Scientist: The target is a putative addiction module antidote protein from Pseudomonadota: MVKISELKRFDMADHLDSEEAIADYLSMILEEDDPEAFIQALGTVARARSMKEIAEKTGLNRESLYKALSGDSSPRYETIAKVVGALGLKIAIVPQTVH

The starting design is an 85-residue minibinder: DKKIEKFIEKVESELKNSKSNEIEEMLPLSSAIFGIRLNKKDGKRYKLDFFVKAPGDKLSSSILLLIMLIIFKVRRAVRDYFKNQ

Co-folded model of the target and the binder:
Amino acid sequence: MVKISELKRFDMADHLDSEEAIADYLSMILEEDDPEAFIQALGTVARARSMKEIAEKTGLNRESLYKALSGDSSPRYETIAKVVGALGLKIAIVPQTVH
Amino acid sequence: DKKIEKFIEKVESELKNSKSNEIEEMLPLSSAIFGIRLNKKDGKRYKLDFFVKAPGDKLSSSILLLIMLIIFKVRRAVRDYFKNQ
Repeated sequence: MVKISELKRFDMADHLDSEEAIADYLSMILEEDDPEAFIQALGTVARARSMKEIAEKTGLNRESLYKALSGDSSPRYETIAKVVGALGLKIAIVPQTVH
Repeated sequence: DKKIEKFIEKVESELKNSKSNEIEEMLPLSSAIFGIRLNKKDGKRYKLDFFVKAPGDKLSSSILLLIMLIIFKVRRAVRDYFKNQ
């Protein structure tokens, strides 16, 4: 029987070390159509890069940023856009395919 | 896909039915083994930890993305359970 003690601790932050990895992760979450989950994913990414650096780049208070990205709040789009920009990313609007 | 859905359903079932404050589950993923440990705390608090075993400590990009998706789904399922307690 395999014991969990035989497995190595996995920290998502260790694998979010490039813009490509971050974009892949966030894009995967966006496909779930779950706004709360996306906000939480931004929090995970911000912690992976450094909450301090993200706060400095956005001009936002660290505690406010932590709360806003916890997934239990409804941050303003302005906050979301600032965080995405601080991560070196852009939000693009594409049309859905309809007939 | 079905393998992930069954894993999530198993975690959800253990959340509802298990008397233990500690839940551990593992899922083989091709060349890797993925695991979780959930520790229930006082009130609605909990700690959720993730574990992986892979040959040579290497994960392919596809396996890594799969693990990230499973982690997302597990986190959501656990959070939803405790929100509804």

Where do they meet?

Colleague: The binder's third strand pairs with a target loop, hydrogen bonding backbone to backbone with K8 and F10, while its other strands cover the target's V2, I4 and L7. The binder's second helix lies against the target's M12, H15, Y25, M28 and I29, then runs past the acidic E32, D34 and E36. Nothing here is measured: the structures and all effects on binding come from a model. Each round is compared with the reference, the best design so far.

Scientist: Does L59F, in a binder loop, loosen the hold on the target?

Colleague: No, the predicted hold is about the same. Leucine only grazes the target's F10, whereas phenylalanine rests against F10 and H15. The added aromatic contact brings no clear benefit, so the starting design remains the reference.

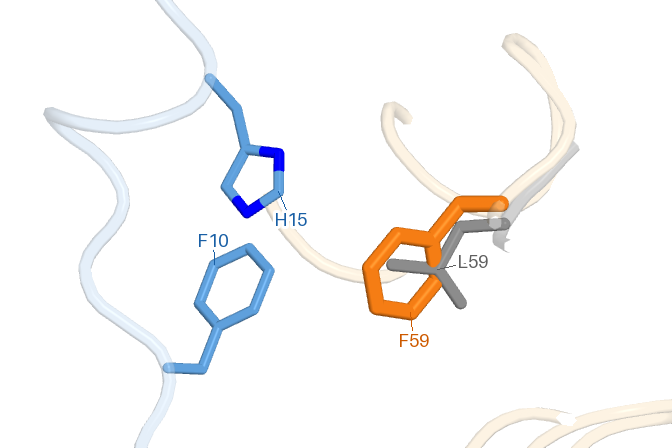
L59F beside the target's F10 and H15, with the old side chain gray, the new one orange and target residues blue. Throughout, dashed lines are the polar contacts of just the one model drawn; only those that persist from model to model count as bonds in the text.

Scientist: After I71E, in the second helix, does binding go down?

Colleague: No, predicted binding goes up, and I71E enters the reference. Isoleucine touches the target's F10 and M12; glutamate keeps only M12. Elsewhere, the binder's F50 settles against F10, and its R79 loses a salt bridge to E36. These contacts don't readily explain why a charge helps beside nonpolar residues.

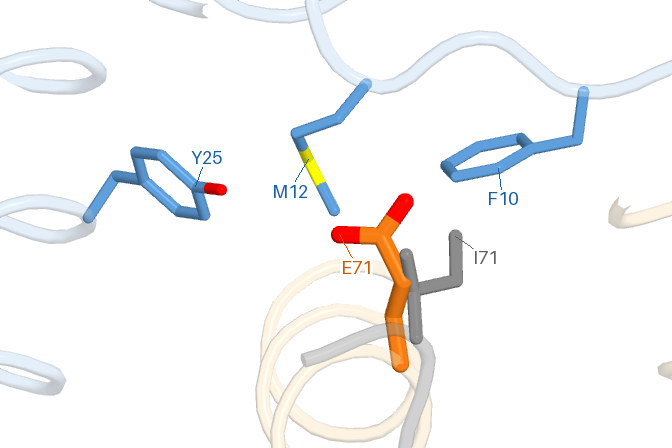
I71E with the target's F10, M12 and Y25.

Scientist: Would K53R, on the third strand, disrupt binding?

Colleague: No, it enhances modelled binding and is carried forward. Lysine touches only the target's L7. Arginine keeps that contact, reaches V2 and forms a salt bridge with E6, though the binder's L64 leaves F10. Covering more of this end of the target probably helps.

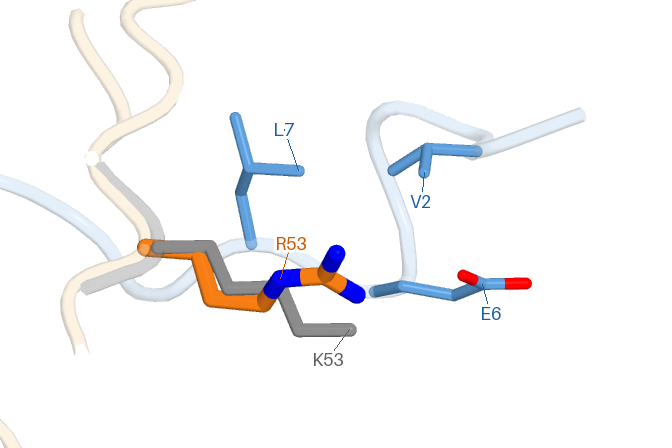
K53R with the target's V2, E6 and L7.

Scientist: With N84S, does the binder hold on more firmly?

Colleague: No, it is expected to hold about as firmly as before. Neither side chain makes lasting contact with the target from this end of the second helix, and the edit is not kept.

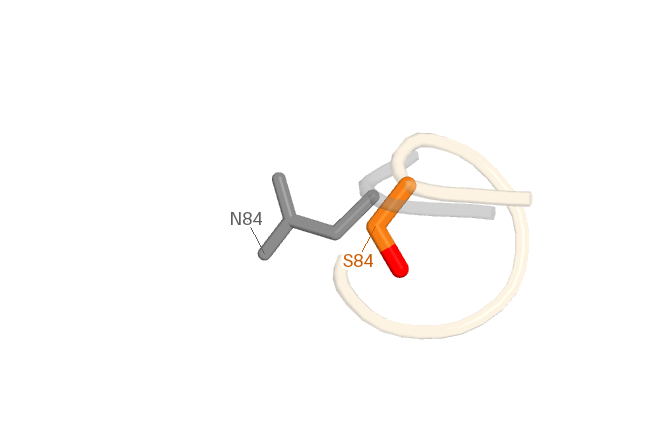
N84S, with no target residue near enough to show.

Scientist: Does F51E, on the third strand, weaken the hold?

Colleague: Yes, the predicted hold is greatly reduced, and the edit is dropped. Phenylalanine nestles among the target's I4, L7, K8 and R9; with glutamate, the model finds no reliable way to place the binder. Despite the positive residues nearby, a charge probably cannot replace a ring buried against I4 and L7.

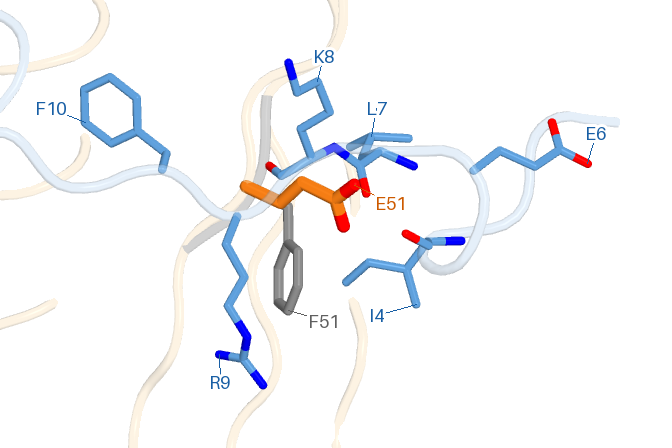
F51E laid onto the earlier design's pose, with the target's I4, E6, L7, K8, R9 and F10.

Scientist: Does binding fall after F72L, in the second helix?

Colleague: No, computed binding stays about level, so F72 stays. Phenylalanine lies against the target's I29, E32 and A37, and the smaller leucine gives up A37. The binder's R76 gains a salt bridge with D34 while its L69 loses M28. The ring appears dispensable.

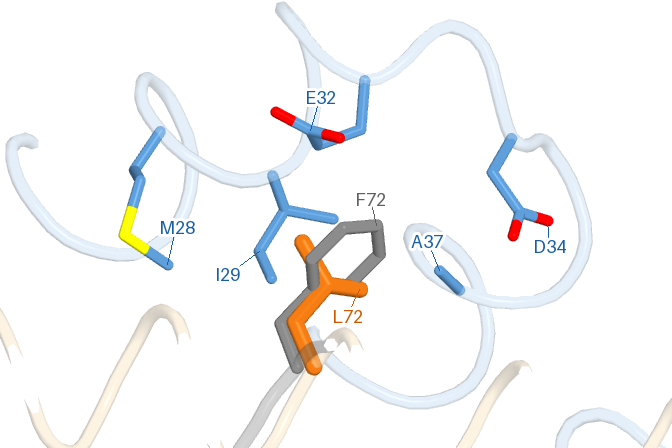
F72L with the target's M28, I29, E32, D34 and A37.

Scientist: Would F72D, at the same position, disrupt binding?

Colleague: No, predicted binding looks largely undisturbed, and the reference stands. Aspartate keeps the target's I29 and trades E32 and A37 for M28. The binder's L69 again loses M28, but L64 regains F10 and R76 leans on E32. Small rearrangements may compensate, letting this position accept even a short acid.

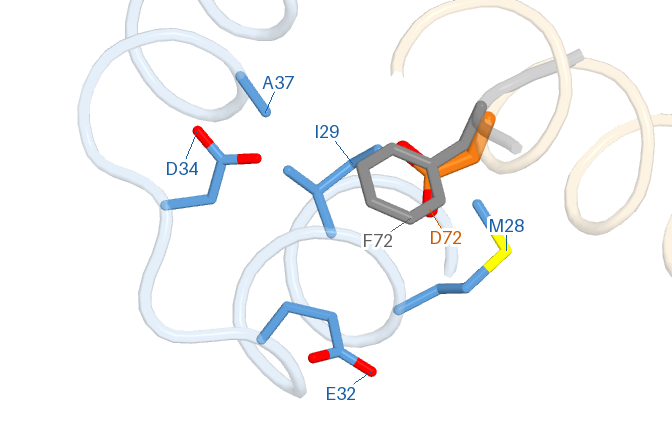
F72D with the target's M28, I29, E32, D34 and A37.

Scientist: Does R53M give a firmer hold?

Colleague: No, the modelled hold is much as before, and arginine stays. Methionine cannot form the salt bridge, but it touches the target's V2, E6 and L7, and the binder's L64 returns to F10. Since arginine and methionine both reach V2 and E6 where lysine does not, coverage may matter more here than charge.

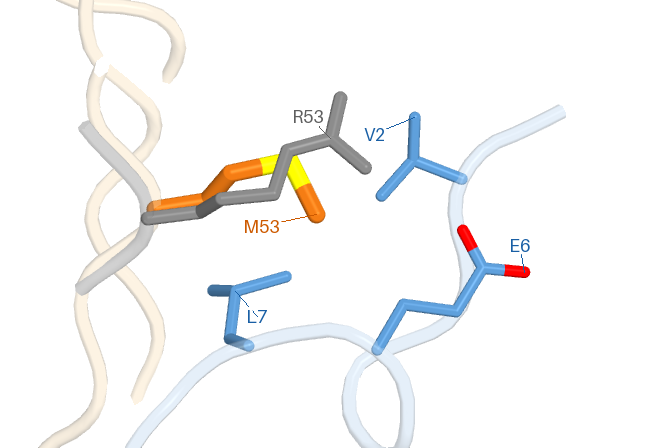
R53M with the target's V2, E6 and L7.

Scientist: Do M26V, on the first strand, and R75K, in the second helix, together reduce the hold?

Colleague: No, the predicted hold becomes firmer, and both join the reference. Methionine spans the target's V2, K3, I4 and L7, while valine touches just V2 and I4. Arginine brushes the target's Q40, and lysine has no persistent partner. The binder's L65 gains D24 and its R37 loses I4. Valine generally suits strands, but the contacts don't explain the gain, and neither edit can be credited alone.

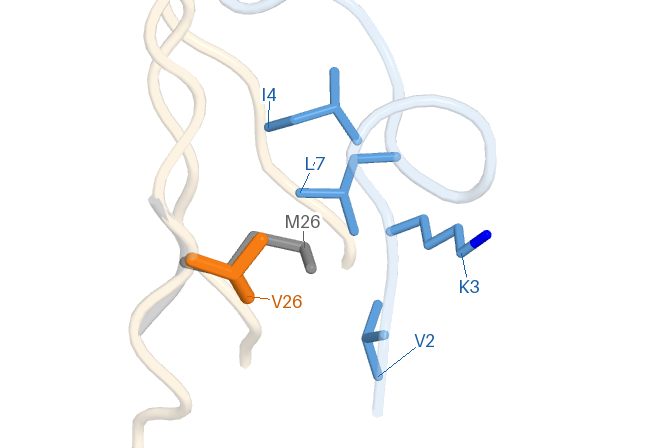
M26V with the target's V2, K3, I4 and L7.

Scientist: After F34K, on the second strand, does binding drop?

Colleague: Yes, predicted binding drops sharply, so F34 stays. Phenylalanine makes only glancing contact with the target's L7, yet lysine leaves the complex without a dependable arrangement. So small a contact hardly accounts for that. The ring may support the binder's own core, where a charge would be costly.

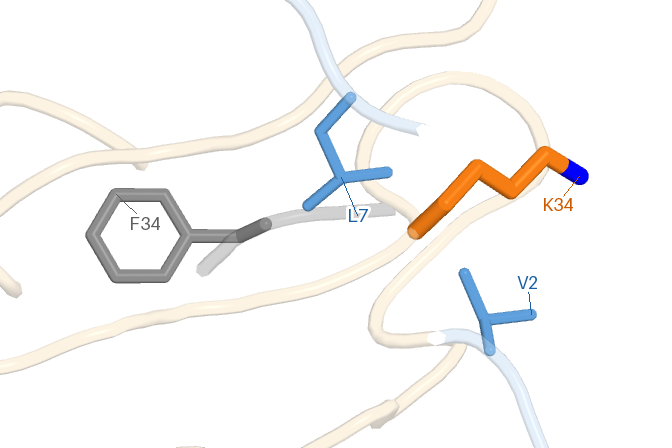
F34K laid onto the earlier design's pose, with the target's V2 and L7.

Scientist: Would E24Y, on the first strand, disturb binding?

Colleague: No, computed binding is about unchanged, and the edit is left out. Tyrosine meets the target's I4 just as glutamate does, while the binder's V26 loses V2 and I4. The ring may simply displace a neighbour's contacts.

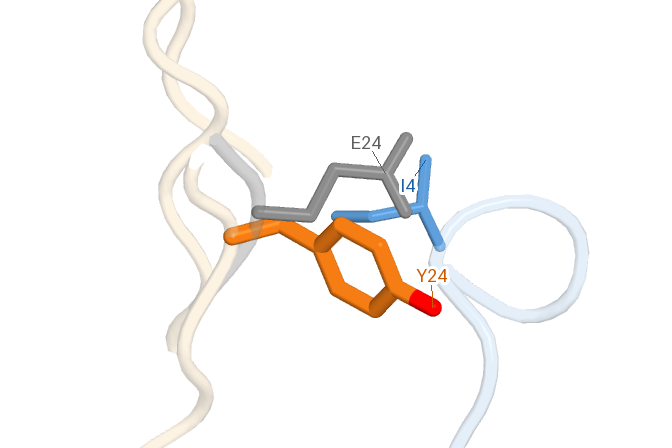
E24Y with the target's I4.

Scientist: With K19P, in a loop, is the hold any firmer?

Colleague: No, it is predicted to be about as firm, and the reference is unchanged. Neither residue engages the target, although the binder's V26 slips off V2. The loop seems to tolerate proline's rigid backbone.

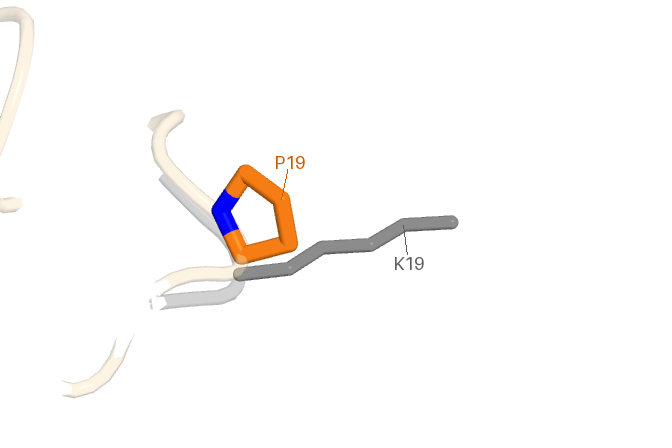
K19P, with no target residue in range.

Scientist: Do L48I, on the third strand, and I63F, in the second helix, loosen the hold?

Colleague: Yes, the modelled hold is reduced, and both are dropped. Neither position steadily touches the target before or after. Yet the binder's V26 loses V2, R53 loses its salt bridge to E6 and L65 loses D24, with only L64 regaining F10. Altered packing inside the binder may shift its binding face, though either edit or both could be responsible.

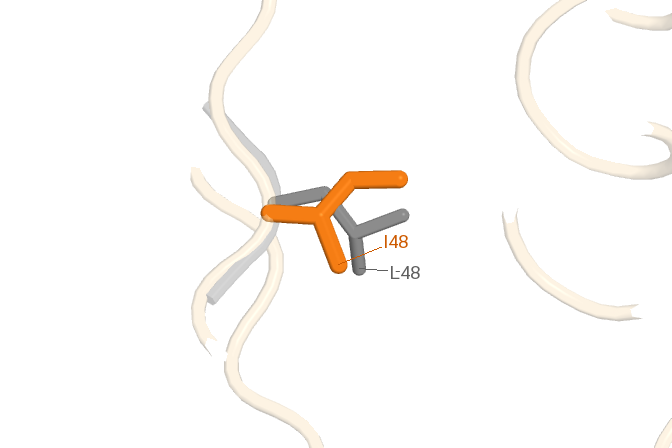
L48I, with no target residue close enough to draw.

Scientist: After N21P, in a loop, and E25L, on the first strand, does binding decline?

Colleague: No, expected binding stays roughly level, and neither is kept. Position 21 is clear of the target either way, and leucine at 25 only skims the target's I4, as glutamate does. The binder's V26 again loses V2, apparently at little cost.

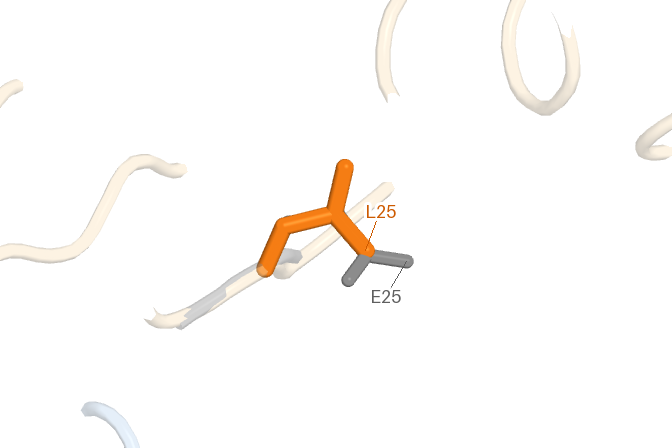
E25L, with no target residue near enough to show.

Scientist: Would L38I, on the second strand, disrupt binding?

Colleague: No, predicted binding looks undisturbed, and the reference stands. These similar side chains both lack regular contact with the target, and the only contact lost is between the binder's V26 and the target's V2.

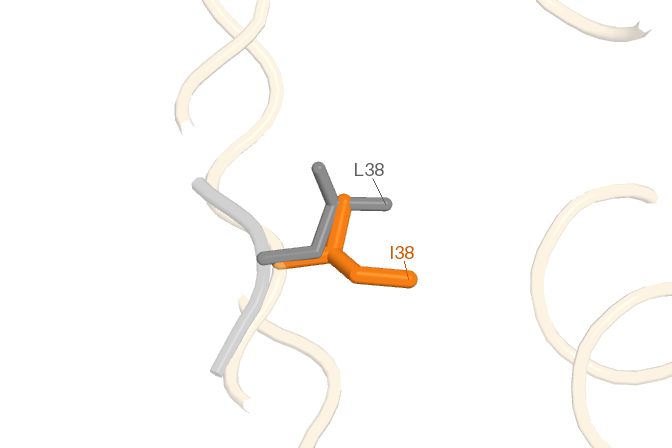
L38I, with no target residue in range.

Scientist: With R76E, in the second helix, does the binder hold more firmly?

Colleague: No, far less firmly in the prediction, so arginine stays. It forms a salt bridge with the target's E32, whereas glutamate puts a negative charge close to D34. The binder's K73 picks up a bridge to E32, but that seems insufficient to offset the lost pairing and likely repulsion.

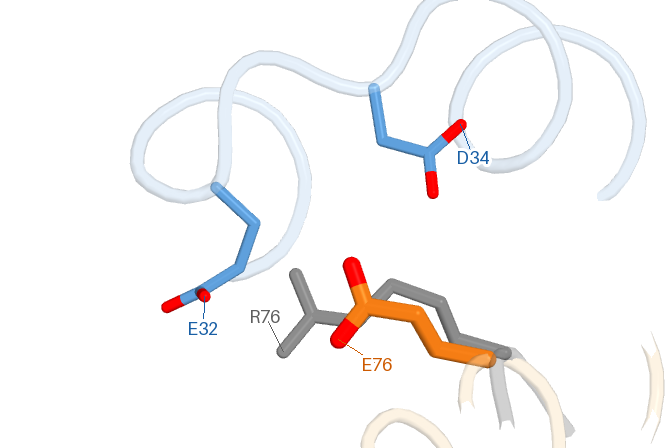
R76E with the target's E32 and D34.

Scientist: Which design comes out best overall?

Colleague: The one carrying M26V, K53R, I71E and R75K, predicted to bind far better than the start, with a confidently modelled interface: DKKIEKFIEKVESELKNSKSNEIEEVLPLSSAIFGIRLNKKDGKRYKLDFFVRAPGDKLSSSILLLIMLIEFKVKRAVRDYFKNQ

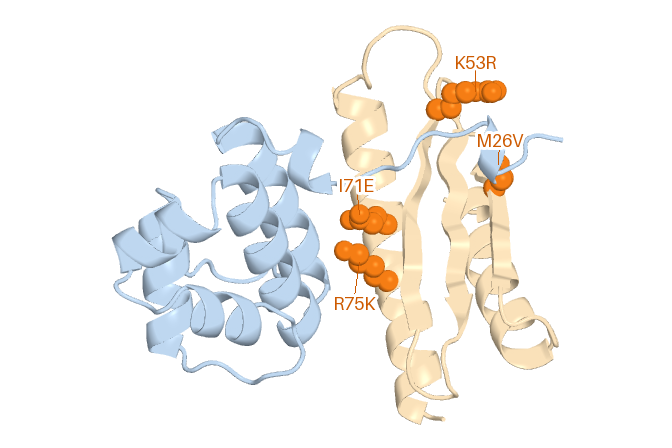
The whole final complex, target pale blue and binder pale orange, with side chains that differ from the start as orange spheres.

Scientist: What does this target want from a binder?

Colleague: The predictions favor a strand paired with the target's K8 and F10 through binder positions 50 and 52, with phenylalanine at 51 against I4 and L7. At 53, they favor a long side chain reaching E6, either arginine or methionine.

Along the helix, the binder's nonpolar I67, M68 and L69 cover the target's F10, M12, Y25 and M28, though no edit probes them. Glutamate is preferred to isoleucine at 71, and 72 accepts quite different side chains. Farther along, the binder's positive R76, R79 and K83 meet the target's acidic E32, D34 and E36. V26 and K75 are supported only as a pair.

The predictions argue against an acid at 51 or 76, lysine in place of F34, and L48I combined with I63F. Extra aromatic bulk at 24 or 59 brings no expected gain.